Substitutions in a nanobody designed against a KRR1-like protein

The target is the KRR1 small subunit processome component-like protein from Maleae.

Target sequence: MLLKVKNTFTKSTSNHFKNISKHASNLQENNLAIKLLNARQYEIIKIGYEDDGLIAKFGIDERECDERKELLLGPDDIYIKPLEELTGCFVIVNWNTDTVIATGLFEGLKLVRMIVEECIVCKIPAVDIINKIRTRGAGALLW

Starting nanobody: DVQLQASGGGSVQAGGSLRLSCVASQNISYFSVLGWYRQVPGSQRERVALIGSLATDYAGSVEGRFTISRDNAKNSIYLQMNNLKPEDSAVYYCRAIREGDYWGQGTQVTVSS

Here is the predicted structure of the unmutated complex.
């Protein structure tokens, strides 16, 4: 457990997953589509003060960490399922370690990071960000 | 590689106003958060104002006096600083964050009493 977490998640997760991407030949186009749909990557987002998480990185008072995590999760964690539905990712929020762990396709993982970062850093409920993306589509991703 | 160019600093009397600008060499819509920080010699950089897609967040010491804004068409963010005080004197840095962490070169603001 510790070796998996340290090795996979303490280095640049993006660089690791870039190296895994491969494509089958064009003669196996249906096979390639299946491989791309099954390709999964991991994203770890440290929220809290420790290990240069978002709270520390952006100079936010560490006392605000719990309040901002609640904006991400919502009452009874109800924002997690909308987040997963929007991004196509599986998402776990570890309250005790102040981390978000997500697995999915590269584009979905980018959305998870953007939503978590704006929610935590700009103190806005995740559902509001999710709804803006649903309303604006790809335009919300470009800003 | 992203380059950020800060400008608009200068000297002003207490109670005055200044507007800082920061221009990015690439499309700023790629960044999830942009913002302004400031630093007085001998201290760490401190958060002044941050801007995301829907919201802004301000340090308590500047709330109500400073306004951050962005113009995606001009690849720029701005900091409107009103009712300036001598304690606002600092080098102001713009910052852009996504996978990388990019800083401008800074612009000096000096507020005299």

All structures and binding outcomes described here are computational predictions, and none has been measured.

The first mutant, A55G in CDR2, is a far better predicted binder than the starting nanobody. The binder's Ala55 rests against target Ile124, whereas Gly55 makes a backbone hydrogen bond to target Glu118. Removing the methyl group probably lets the loop settle closer to the target helix. A55G becomes part of the parent sequence, the best design so far, from which each new mutant is made and against which it is judged.

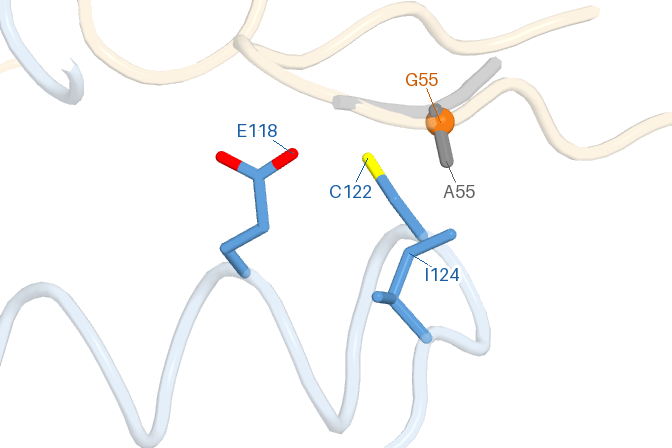
A55G beside target Glu118 and Ile124, with the old side chain in gray, the new residue in orange and target residues in blue. In every panel, a dashed line is a polar contact in that particular model; the description keeps to bonds found in a majority of the models.

D57E, also in CDR2, has a strongly negative predicted effect. Like Asp57, the binder's Glu57 forms a salt bridge with target Arg68 and lies near the similarly charged Glu64. However, framework Tyr37 loses its packing against target Phe58, and framework Arg47 its packing against target Gly59 and Ile60. The extra methylene may preserve the salt bridge only by displacing the nanobody.

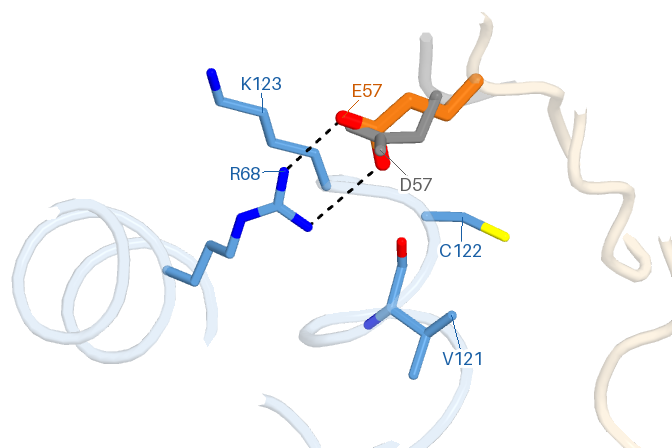
D57E with target Arg68, Val121, Cys122 and Lys123.

D57Y gives a much poorer predicted binder. No reliable bound arrangement emerges, so its contacts cannot be read. Tyrosine removes the charge that pairs with target Arg68, and its ring may be too large for the site.

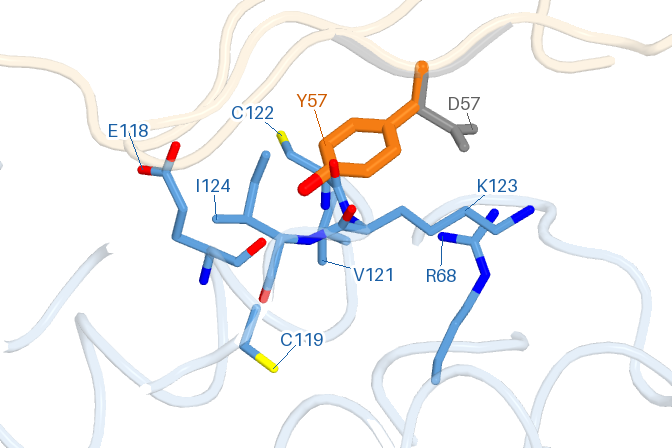
D57Y laid onto the parent's pose, near target Arg68, Val121 and Cys122.

For L54N in CDR2, the predicted effect is large and negative. The binder's Leu54 lies against target Ile129 and Lys132. Asn54 keeps the backbone bond to target Glu118 and adds hydrogen bonds to Glu118 and Lys132, but gives up Ile129, while binder Tyr37 loses its packing on target Phe58. The polar bonds apparently cannot repay the lost hydrophobic contact.

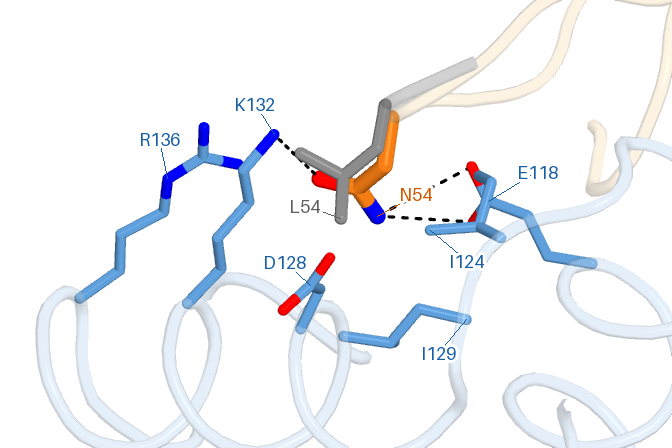
L54N among target Glu118, Ile124, Ile129 and Lys132.

The D57P mutant is a far poorer predicted binder. Pro57 touches target Cys122 but cannot form the salt bridge with Arg68, and binder Tyr37 loses both its hydrogen bond and its packing with target Phe58. Taken together, the substitutions here suggest that both the charge and the short reach of aspartate matter, and Asp57 stays.

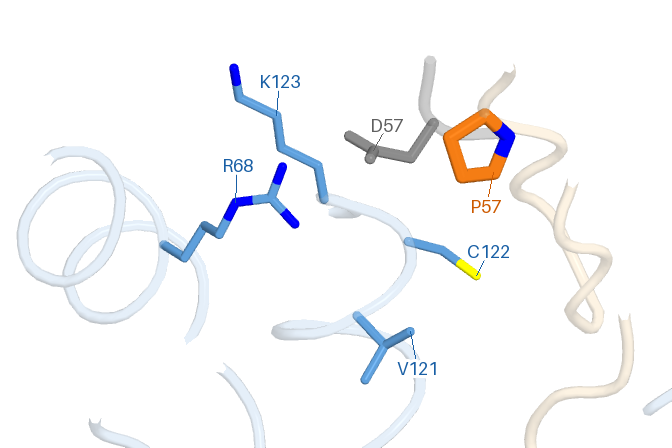
D57P beside target Arg68 and Cys122.

L50F, in CDR2, has a negative predicted effect. Phe50 keeps leucine's contact with target Phe58 and also reaches Val121, yet binder Arg47 loses its hydrogen bond to the backbone of target Gly59. The larger ring may shift the neighboring framework, at a cost that the added packing does not cover.

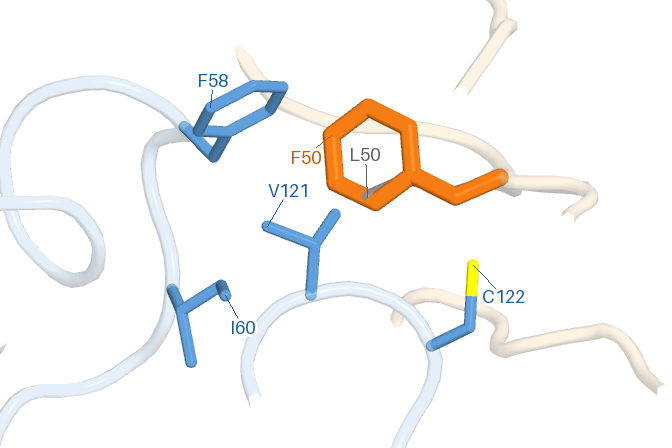
L50F with target Phe58, Ile60 and Val121.

With S32N in CDR1, the nanobody is a better predicted binder. Ser32 only grazes target Glu117 and Glu118. Asn32 rests against target Met114 and hydrogen bonds to its backbone and to Glu117, so the longer amide seems to span a gap that serine leaves open. S32N joins A55G in the parent sequence.

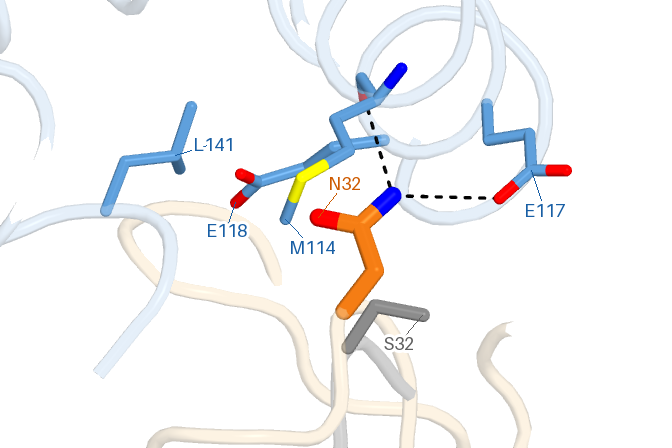
S32N beside target Met114, Glu117 and Glu118.

Y30T, in the same loop, leaves predicted binding about the same. Tyr30 shares a backbone-to-backbone hydrogen bond with target Leu142, which Thr30 merely brushes. Neither that bond nor the aromatic ring appears to contribute much, and the parent sequence keeps Tyr30.

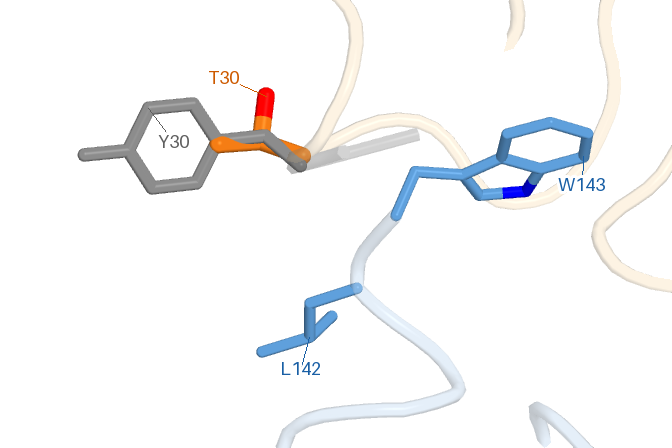
Y30T near target Leu142 and Trp143.

The predicted effect of S53H, in CDR2, is positive. His53 retains the backbone hydrogen bond to target Glu118 and the packing against Leu141, but loses serine's side-chain bond to Glu118 and its backbone bond to target Lys132. These contacts do not explain the improvement. S53H is carried forward with A55G and S32N.

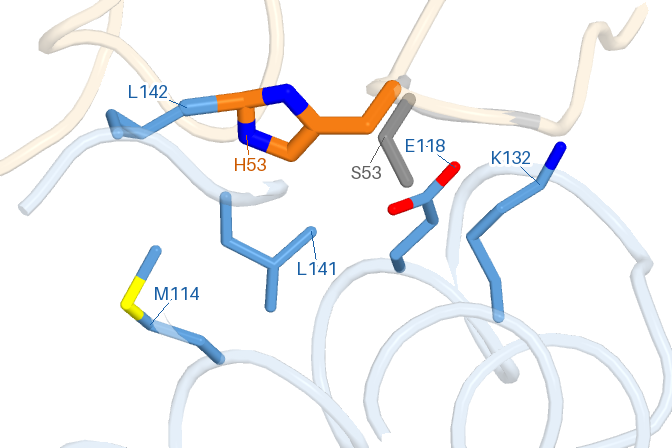
S53H with target Glu118, Lys132 and Leu141.

G55I makes the nanobody a much poorer predicted binder. Gly55 bonds through its backbone to target Glu118, while the isoleucine mutant cannot be placed on the target with any certainty. Since glycine also outperforms alanine, the likely explanation is that this position has little room for a side chain.

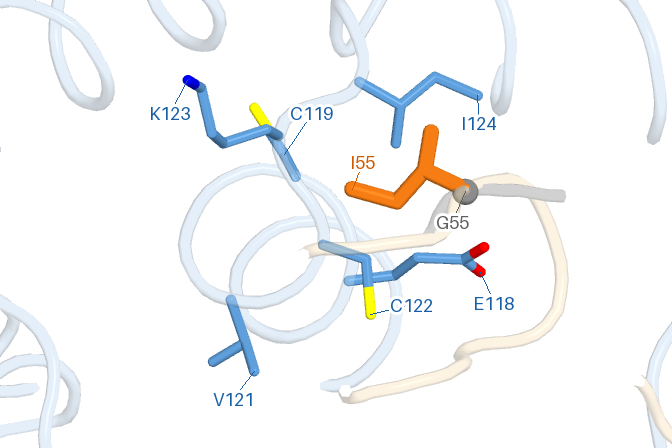
G55I laid onto the parent's pose, near target Glu118, Cys122 and Ile124.

V33I in CDR1 is predicted to be roughly neutral. Both residues contact target Phe58 and Val121, with isoleucine exchanging Cys122 for Glu118. This hydrophobic patch seems to accept either branched side chain, and Val33 is retained.

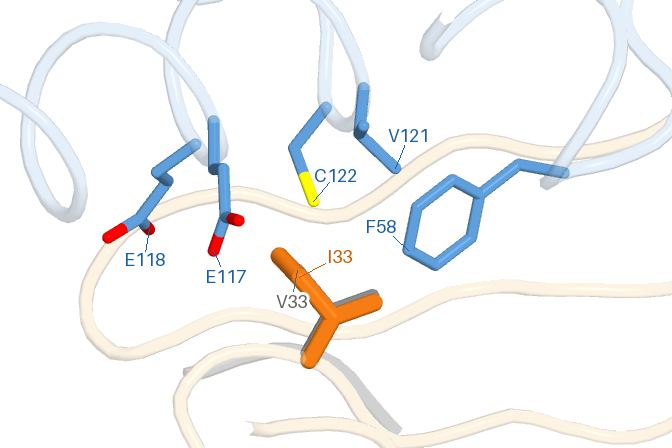
V33I among target Phe58, Glu118, Val121 and Cys122.

The CDR1 mutant S29G is about as good a predicted binder as the parent sequence. Ser29 makes only glancing contact with target Leu142, and Gly29 is similarly peripheral to Leu141 and Leu142. There seems to be little to lose here, and the substitution is not adopted.

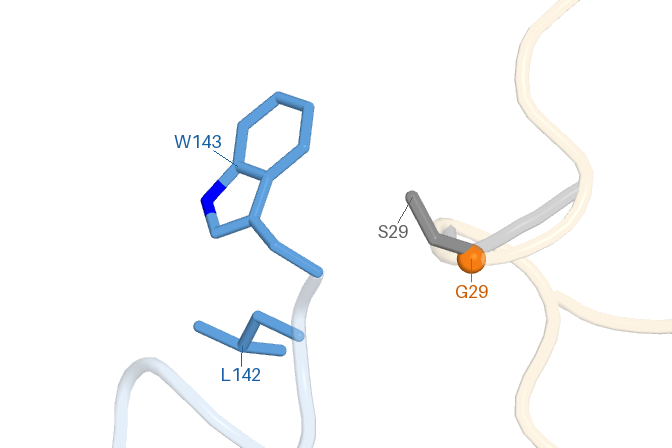
S29G near target Leu142 and Trp143.

H53Y yields a poorer predicted binder. Tyr53 keeps histidine's contacts with target Glu118 and Leu141 and adds one with Met114, but binder Asn32 loses both its packing and its hydrogen bond with that methionine. Binder Val33 also parts from target Cys122. The larger ring may compete with Asn32 for the same surface, and His53 stays.

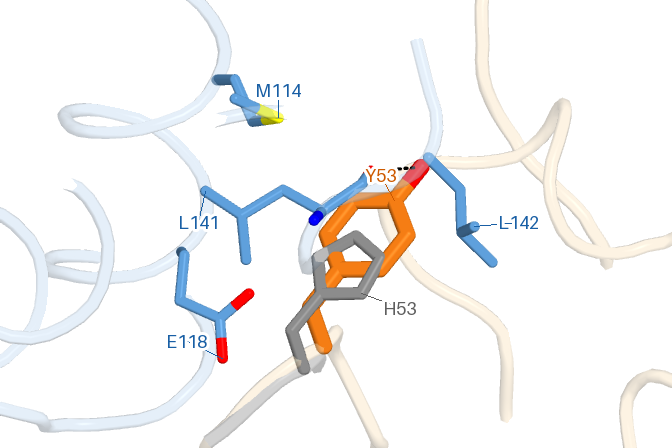
H53Y beside target Met114, Glu118 and Leu141.

L54K has a strongly negative predicted effect. In the parent sequence, Leu54 nestles among target Ile124, Ile129 and Lys132, but the mutant gives no dependable model of the complex. Lysine would put a positive charge on a largely nonpolar patch beside another lysine. As with asparagine, the result suggests a need for a hydrophobic side chain.

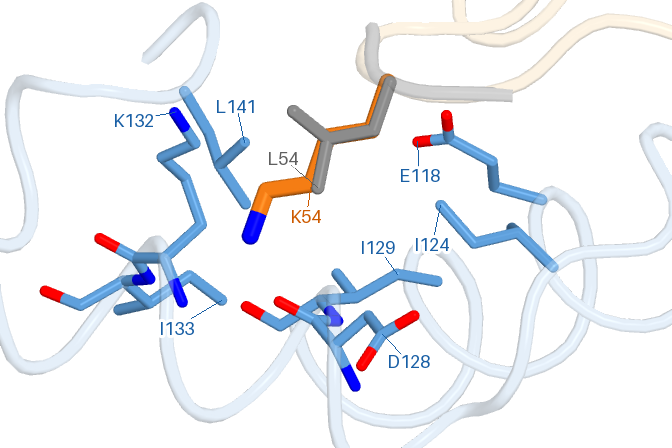
L54K laid onto the parent's pose, among target Ile124, Ile129 and Lys132.

R98T, in CDR3, makes little difference to predicted binding. Arg98 sits near the positively charged target Lys110, whereas Thr98 has no consistent contact with the target. Any repulsion relieved is probably weak, and the parent sequence is unchanged.

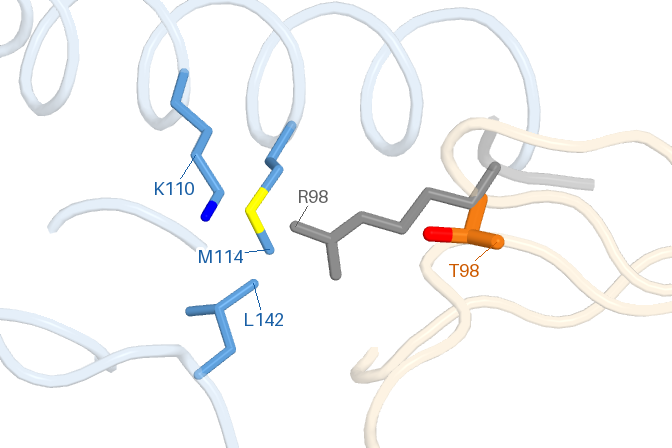
R98T with target Lys110, Met114 and Leu142.

With I97M, also in CDR3, the predicted effect is negligible. Ile97 leans on target Phe58, and Met97 keeps that contact while extending to Lys57. Either nonpolar side chain appears to serve, and Ile97 is kept.

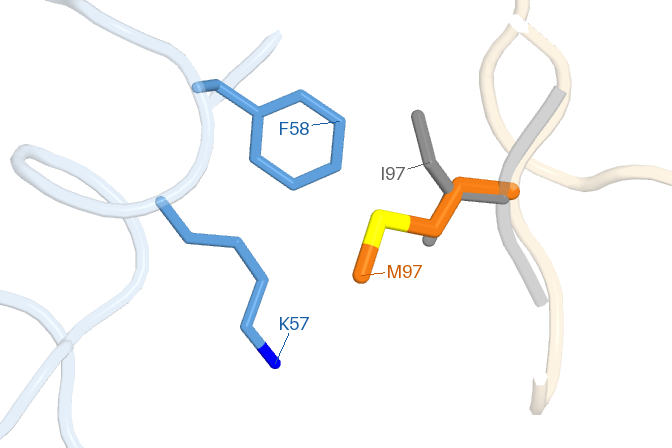
I97M beside target Lys57 and Phe58.

The best design overall is S32N+S53H+A55G. It is a far better predicted binder than the starting nanobody, and its interface is modelled with confidence.

Final sequence: DVQLQASGGGSVQAGGSLRLSCVASQNISYFNVLGWYRQVPGSQRERVALIGHLGTDYAGSVEGRFTISRDNAKNSIYLQMNNLKPEDSAVYYCRAIREGDYWGQGTQVTVSS

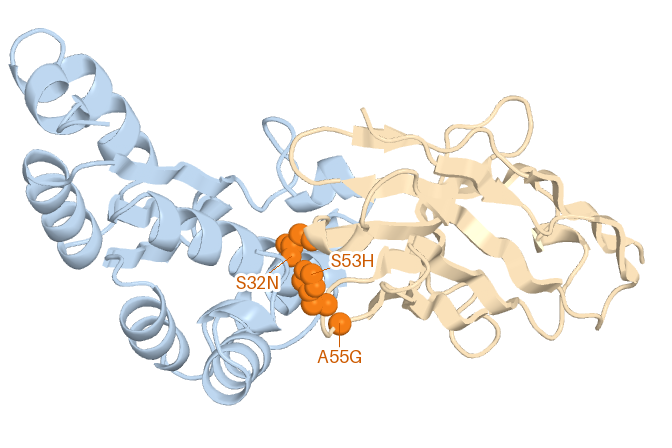
The final complex, with the target in pale blue, the binder in pale orange and the substitutions S32N+S53H+A55G as orange spheres.

The predictions favor a binder whose CDR2 backbone lies close to target Glu118, bonding to it from positions 53, 54 and 55. Of the residues tried, this loop does best with histidine at 53, a hydrophobic leucine at 54 against target Ile124 and Ile129, glycine at 55, and a short, acidic aspartate at 57 paired with target Arg68. In CDR1, asparagine at 32 supplies a polar group long enough to reach target Met114 and Glu117.

Target Phe58 is the other center of the modelled interface, surrounded by binder Val33, Tyr37, Leu50 and Ile97, while binder Tyr37, Arg47 and Arg95 hydrogen bond to the target backbone from Lys57 to Gly59. Similar nonpolar residues are tolerated at 33 and 97, and the substitutions tried at 29, 30 and 98 matter little. The predictions disfavor polar or charged residues at 54, side-chain bulk at 55, replacement of Asp57 even by glutamate, and larger aromatic rings at 50 or 53, where new contacts come with the loss of a neighbor's hydrogen bond.